# Nanobody variants against a Saccharomycetales ADF-H domain-containing protein

The target was an ADF-H domain-containing protein from Saccharomycetales.

Target sequence: MEALIYHIDTSSYEIKAETDVITSLEDLVDEVPDSSPRFILLSYPITLQDGRKSSPLVLVYFRPQTSTQEGKMLYAGAVELFRNKAGVSKVLDIDEEEELLDIPDLLQH

Starting nanobody, numbered sequentially along the chain: EVQLLESGGGEVQPGGSLRLSCAASGFTIGYYAMSWYRQAPGKQREWVSIIQRKGDTYYAESVKGRFTISRDNAKNTLYLQMSSLRAEDTAVYYCARRLASIKNYYLERGVTYWGQGTLVTVKP

Here is the predicted structure of the unmutated complex.
């Protein structure tokens, strides 16, 4: 798997990559902030029902419930632009860091 | 690649003690909610205990005060210390990994991986 975390720079309002490529969901849990939203581009290998392998690119919209209302509104205003620019059709809404570990099951259904 | 392997089952007298182990591979045990279930002969599998990612533990009423769930993250191993064993505790015990999003841990619906089980027999 490969993931990149993006944040919105509050001075320029640009969406910027925050980290090098993350290669495990456990590391991803360790890297996300406790109280601020993030956009995460994730490619995770799955086995389709017919046995084929795929690694779809998905947007993980990480929005912890402890985020400020201002932070939530900032990211909500940018999510469609980010999704379109990244060319991603599938969005996973995640509001607790431990739910990041459920992503493999979310992608298989 | 995710595997859960239980061990430590056996025969014991009423009032005796056993410690079950569950060696995990293919993931880091401390990141997940981990649980024990058991199935007595001719009965449905039932929840026994859970340890959550942050370390909180919960027990079925029938085992509370007698069983202790724990983990050793360095050994990537889950444990169930059983004491004051009774005939009704006779069952196959299963280690299980759970989804975070399914909060009702009494239900098997949240289990993503099962071990093969280890048999505990408490002689009458």
């Amino acid at each position: 798997m490969e993931a990149l975390i993006y944040h919105i720079d509050t001075s320029s309002y640009e969406i910027k990559a925050e980290t090098d490529v993350i290669t495990s969901l456990e590391d991803l849990v360790d890297e996300v902030p406790d109280s601020s939203p993030r956009f995460i581009l994730l490619s995770y290998p799955i086995t389709l029902q017919d046995g084929r392998k795929s690694s779809p690119l998905v947007l993980v919209y990480f929005r912890p419930q402890t985020s400020t209302q201002e932070g939530k509104m900032l990211y909500a205003g940018a999510v469609e632009l980010f999704r379109n620019k990244a060319g991603v059709s599938k969005v996973l809404d995640i509001d607790e860091e431990e739910e990041l570990l459920d992503i493999p099951d979310l992608l298989q259904h | 690649e995710v595997q859960l392997l239980e061990s430590g089952g056996g025969e014991v007298q009423p009032g005796g003690s056993l410690r079950l182990s569950c060696a995990a591979s293919g993931f880091t045990i401390g990141y997940y909610a981990m649980s024990w279930y058991r199935q007595a002969p001719g009965k449905q599998r039932e929840w026994v205990s859970i340890i959550q990612r942050k370390g909180d533990t919960y027990y079925a009423e029938s085992v509370k005060g007698r069983f202790t769930i724990s983990r050793d993250n360095a050994k990537n191993t889950l444990y169930l210390q059983m004491s004051s064993l009774r005939a009704e505790d006779t069952a196959v015990y299963y280690c299980a990994r759970r989804l975070a999003s399914i909060k009702n841990y009494y239900l098997e619906r949240g289990v993503t991986y099962w071990g093969q089980g280890t048999l505990v027999t408490v002689k009458p």

All structures and binding outcomes described here were predicted by computation, and none was measured in an assay.

## The CDR loops and the acidic target helices

With the nanobody swaps Y31T/S101G, affinity was expected to decrease relative to the starting sequence, which served as the baseline. In binder CDR1, Y31 had rested against target E26 and D30 and hydrogen-bonded to the latter, while S101 in CDR3 had bonded to target D102 through backbone and side chain. The design could not be placed reliably on the target, and neither swap could be blamed alone.

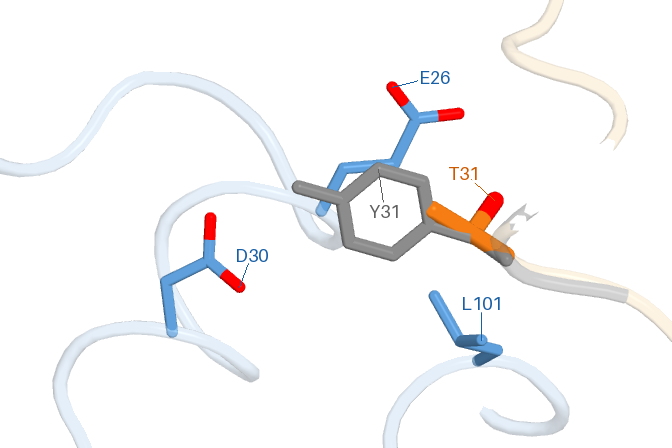
Y31T laid onto the baseline pose near target E26, D30 and L101, with the old side chain in gray, the new one in orange and target residues in blue. These views use one predicted model apiece and draw its polar contacts as dashes; the text counts only contacts that most of the models share.

The R53K/A100N design underperformed the baseline in predicted binding. Binder R53, in CDR2, had formed a salt bridge with target E97, and binder A100 had sat against target E98 and E99 with its backbone bonded to target D102. Lysine preserved the charge, so its shorter reach or the added bulk of asparagine may have mattered, but no dependable pose was available to show this.

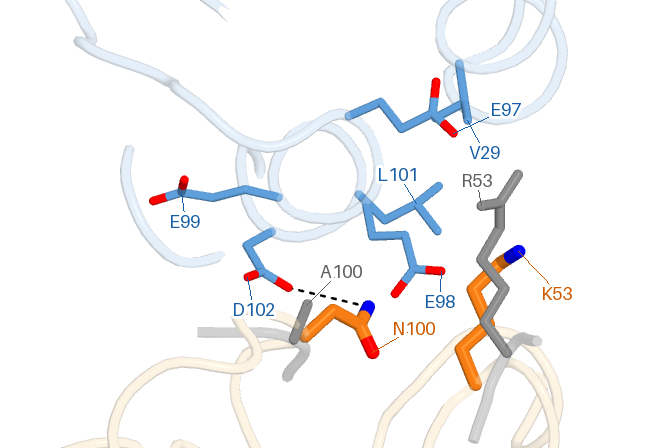
R53K/A100N with target V29, E97, E98, E99, L101 and D102.

T28S/I29F moved predicted binding in neither direction appreciably and was not retained. Serine kept a hydroxyl at binder position 28 and still hydrogen-bonded to target E26, although the backbone bond disappeared. Neither residue at binder position 29 touched the target steadily. Elsewhere, binder Y31 reached target L101 and binder R53 reached target D30 and E98, without evident benefit.

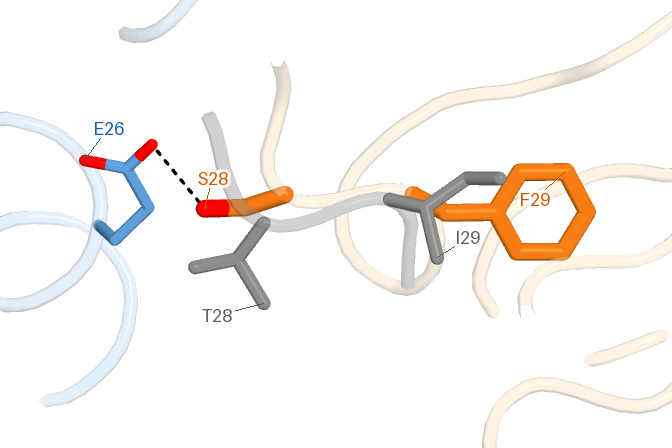
T28S/I29F beside target E26.

According to the model, Y31H/Y32Q probably lowered affinity by a large margin. The adjacent binder tyrosines had covered target E26, D30 and L101, and without them no reliable pose emerged. Smaller, more polar side chains plausibly made poorer cover for this surface, particularly the hydrophobic leucine.

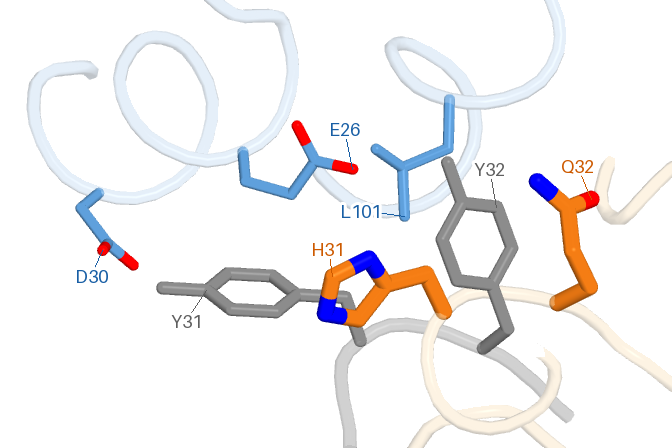
Y31H/Y32Q with target E26, D30 and L101.

For the Y31R/S101R variant, computed affinity declined. The swaps removed the hydroxyl-bearing side chains that had bonded to target D30 and D102, and the new arrangement was uncertain. Arginine might seem suited to such acidic partners, but added positive charge apparently did not make up for the original fit.

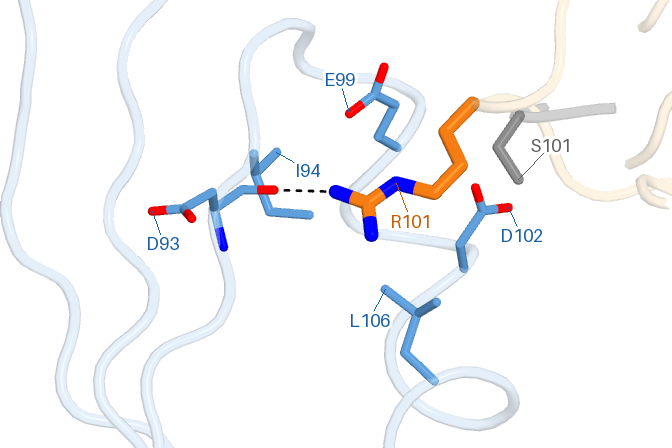
S101R with target D93, I94, E99, D102 and L106.

With Y31L/L99Q, affinity was expected to fall sharply. Leucine could not reproduce the hydrogen bond from binder Y31 to target D30, while glutamine put a polar amide where binder L99 had lain against target D102 and D105. The complex was not confidently modelled, and the cost of each swap remained unresolved.

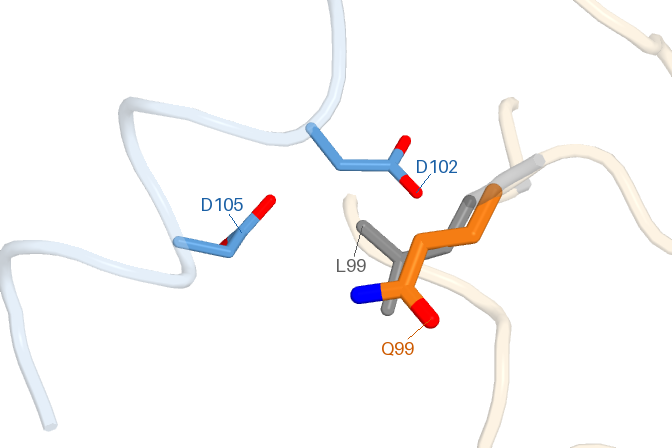
L99Q laid onto the baseline pose beside target D102 and D105.

## The margins of the interface

F27R/T28I roughly matched the baseline in predicted binding and was not carried forward. Binder F27 had only grazed target E26, whereas arginine lay against it and formed a salt bridge with target D27. Isoleucine, however, gave up the hydrogen bonds from binder T28 to target E26. Gain and loss may have cancelled, or this edge of CDR1 may have contributed little.

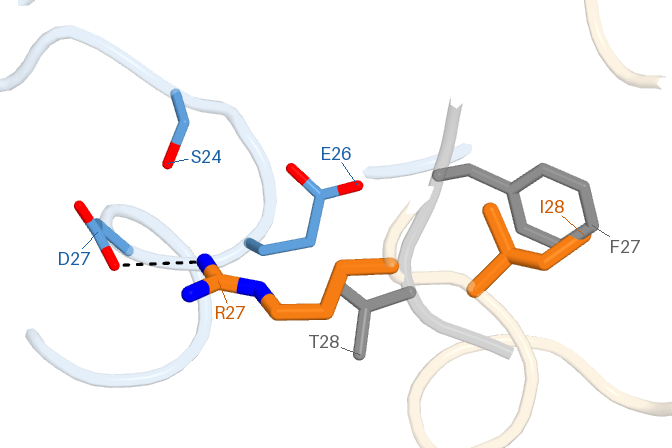
F27R/T28I with target S24, E26 and D27.

Q52R/L107D shifted predicted binding upward and became the baseline. Binder Q52 had made no steady contact, its replacement only brushed target E98, and binder position 107 had no stable partner before or after. The larger changes were indirect: binder R53 gained a salt bridge to target D30 and contact with target E98, binder K103 added a salt bridge to target E99, and binder T28 lost its bonds to target E26. The loops may have settled more favorably against the acidic surface, although neither swap could be credited separately.

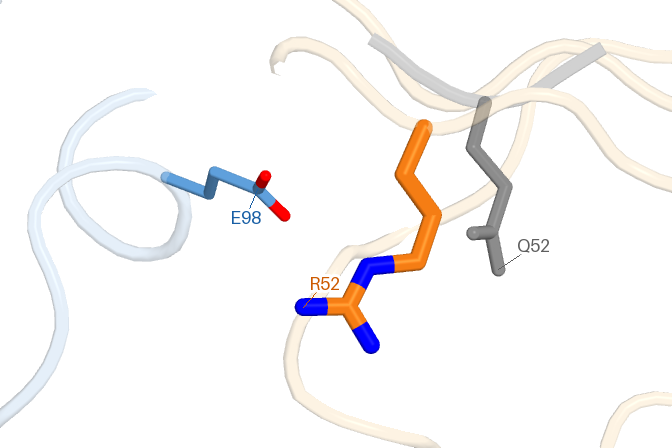
Q52R beside target E98.

## The helical surface around target V29, L101 and D102

In the model, Y32E/L99K probably weakened affinity severely. In the new baseline, binder Y32 hydrogen-bonded to target E26 as well as covering target L101, so glutamate would have brought a like charge near the former and removed a ring from the latter. Lysine offered an opposite charge to target D102 and D105, but without a credible pose its contribution was unknown.

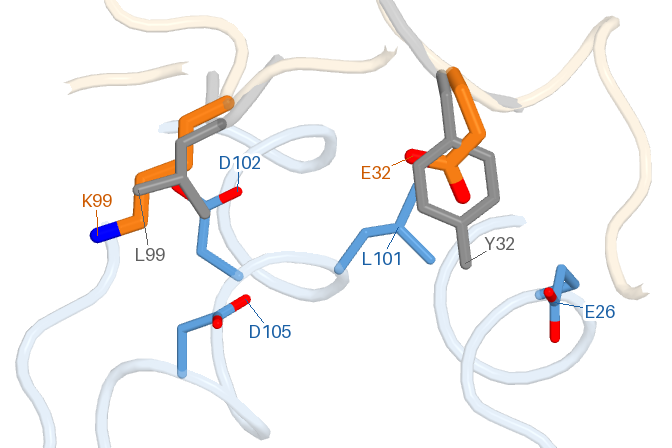
Y32E/L99K laid onto the baseline pose with target E26, L101, D102 and D105.

For the single swap L99H, predicted affinity declined. Histidine retained the leucine's contact with target D102 and D105 and added hydrogen bonds to them, so the contacts alone did not explain the loss. Possibly those bonds failed to repay the cost of stripping water from polar groups.

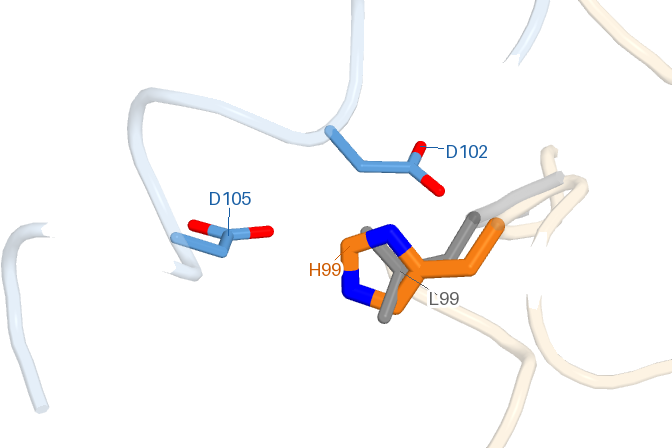
L99H with target D102 and D105.

With R53Y, affinity was expected to increase, and the swap joined the baseline. Arginine had formed salt bridges with target D30 and E97 and touched target V29 and E98. Tyrosine surrendered the bridges but lay across target V29, E97 and E98, with a backbone hydrogen bond to the last. Binder Y31 also gained contact with target V29. An aromatic ring against the valine and the glutamates' aliphatic stems seemingly served better than ion pairs, which often contribute little when exposed to water.

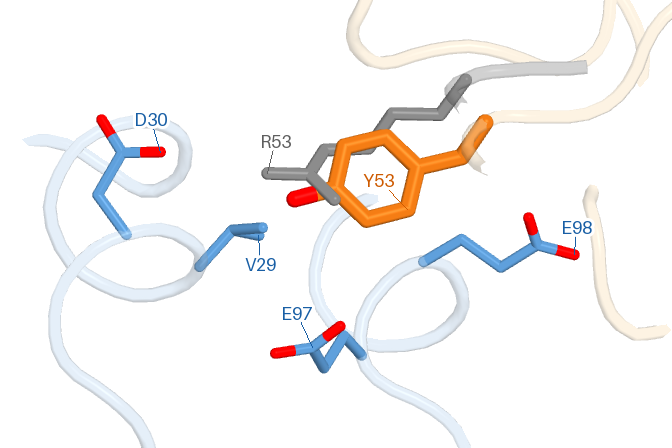
R53Y with target V29, D30, E97 and E98.

The Y31L/Y32D design fell far short of the baseline in predicted binding and had no trustworthy pose. Binder Y31 had by then spanned target E26, V29, D30 and L101, with binder Y32 also engaging target E26 and L101. Leucine lacked the flat ring and hydroxyl, and aspartate brought negative charge toward an acidic helix. Either could have contributed.

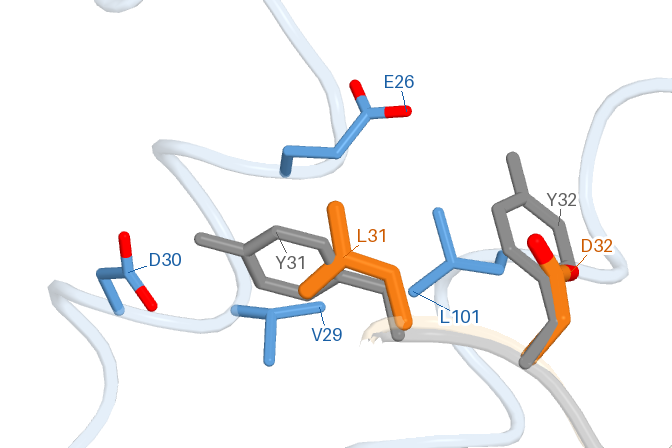
Y31L/Y32D laid onto the baseline pose with target E26, V29, D30 and L101.

## CDR3 beside target E99 and D102

S101N sent predicted binding steeply downward. Serine had held target D102 through backbone and side-chain hydrogen bonds, whereas asparagine bonded to target E99 instead. The disturbance reached CDR1, where binder Y31 lost packing against target V29 and D30 and binder Y32 lost its bond to target E26. This suggested that attachment to target D102 helped to position the whole nanobody.

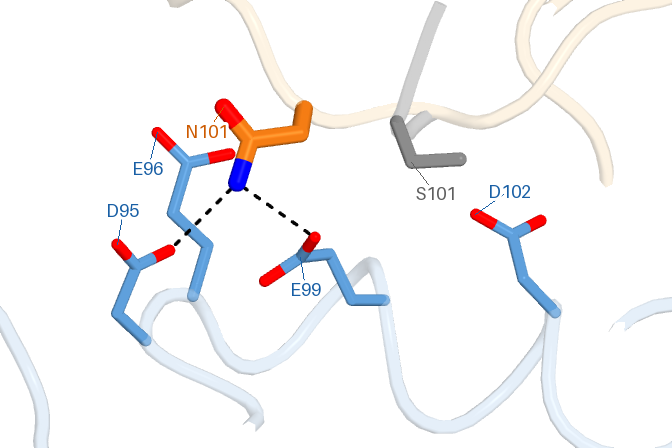
S101N with target D95, E96, E99 and D102.

By the model's estimate, S101G/Y106D probably raised affinity, and both swaps entered the baseline. Glycine kept the backbone bond to target D102 while giving up the serine's side-chain bond and its contact with target E99. Binder K103 also lost its bridge to target E99, and binder position 106 had no steady contact in either form. The contacts therefore did not account for the gain, which could have come from either swap. The serine hydroxyl did appear dispensable here, hinting that Y31T had been the liability in Y31T/S101G.

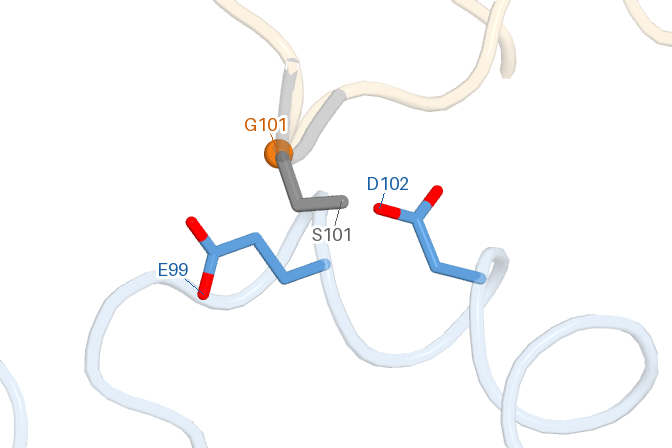
S101G with target E99 and D102.

## The aromatic positions and their CDR3 neighbors

For the Y31I/L99K variant, computed affinity dropped greatly, and no pose was convincing. Isoleucine, branched and without a hydroxyl, was unlikely to reproduce the fit of binder Y31 over target E26, V29 and D30. Lysine again replaced the leucine facing target D102 and D105, but since it always accompanied the loss of a tyrosine, its own effect was not isolated.

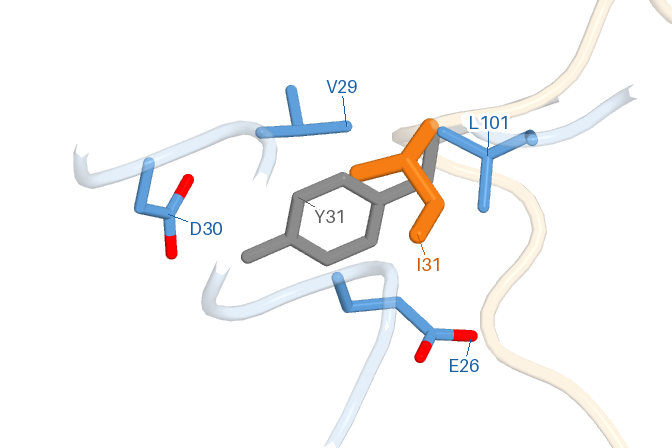
Y31I laid onto the baseline pose with target E26, V29, D30 and L101.

Y53A/A100G trailed the baseline by a wide margin in the predictions. The swaps removed the ring lying over target V29, E97 and E98 and the methyl group beside target E98 and E99. Lost packing and a looser CDR3 were both plausible causes, although the complex was too uncertain to distinguish them.

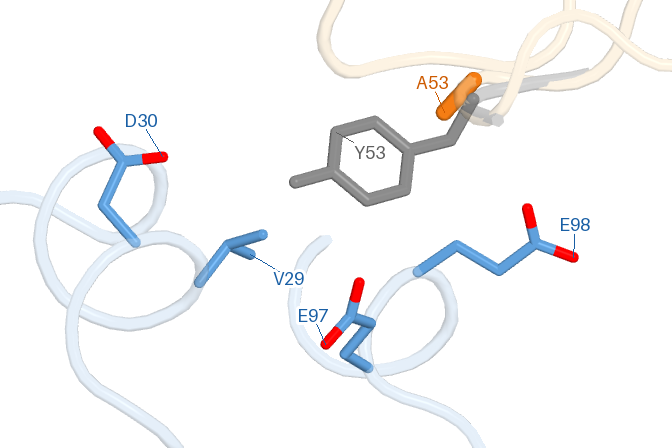
Y53A laid onto the baseline pose with target V29, D30, E97 and E98.

Y31H alone moved predicted binding sharply downward. Histidine touched and hydrogen-bonded to target E26 but lacked the tyrosine's contacts with target V29 and D30. Binder Y32 also lost hold of target E26 and L101, and binder A100 left target E99. New contacts, including salt bridges from binder R97 and K103 to target D105 and E99 respectively, did not compensate. The tyrosine's length and terminal hydroxyl thus seemed important for seating CDR1.

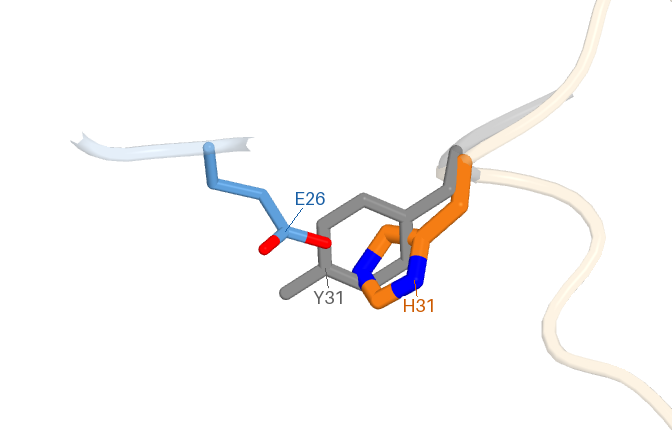
Y31H beside target E26, with the baseline binder laid onto the new pose.

The model indicated that R52Y/G101R probably reduced affinity. Binder position 52 still only skimmed target E98, while arginine at binder position 101 kept the backbone bond to target D102 and added contact with target E99 and L106. These contacts offered no clear explanation. The loss of charge at one position or of glycine's conformational freedom at the other may have been responsible.

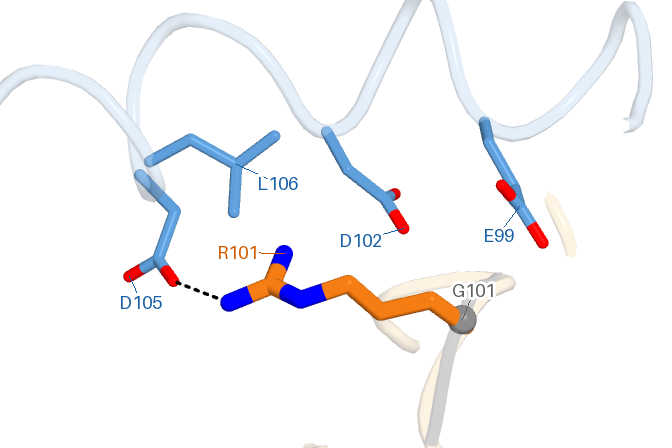
G101R with target E99, D102, D105 and L106.

With Y32I/K103N, affinity was expected to decrease greatly, and the baseline stood. Isoleucine could not replace the hydrogen bond from binder Y32 to target E26, and neutral asparagine could not form the salt bridges from binder K103 to target E96 and E98. Either loss could have mattered, and no reliable pose was obtained.

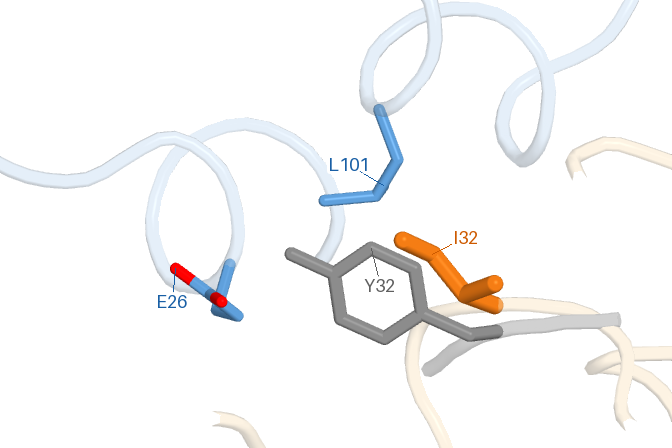
Y32I laid onto the baseline pose with target E26 and L101.

## The interface as a whole

The best design of the series carried Q52R/R53Y/S101G/Y106D/L107D. Its predicted binding was far better than that of the starting nanobody, and its interface was modelled with moderate confidence.

Final sequence: EVQLLESGGGEVQPGGSLRLSCAASGFTIGYYAMSWYRQAPGKQREWVSIIRYKGDTYYAESVKGRFTISRDNAKNTLYLQMSSLRAEDTAVYYCARRLAGIKNYDDERGVTYWGQGTLVTVKP

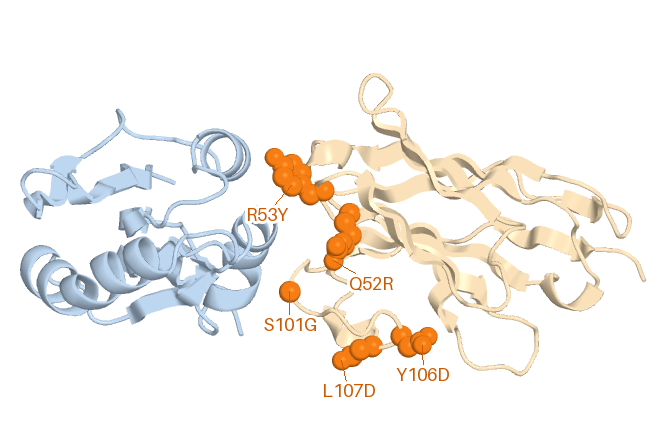
The whole final complex, with the target in pale blue, the binder in pale orange and side chains that differ from the start as orange spheres.

Although the target site was strongly acidic, the predictions favored tyrosines across its helices. Binder Y31 covered target E26, V29 and D30 and bonded to the last, binder Y32 linked target E26 and L101, and binder Y53 lay over target V29, E97 and E98. Single swaps supported tyrosine at positions 31 and 53, whereas the evidence for position 32 came only from paired swaps.

In CDR3, the predictions favored leucine at position 99 against target D102 and D105, followed by small residues, A100 and G101, whose backbones bonded to target D102. Positive side chains sat alongside this packing, with binder K54 paired to target E97 and binder K103 to target E96 and E98, though neither was tested alone. Binder positions 27 to 29 tolerated the swaps tried. The changes to avoid, on these predictions, were replacing the interface tyrosines, making binder position 99 polar, placing bulky residues at binder positions 100 and 101, and trading a close fit for extra charge or hydrogen bonds.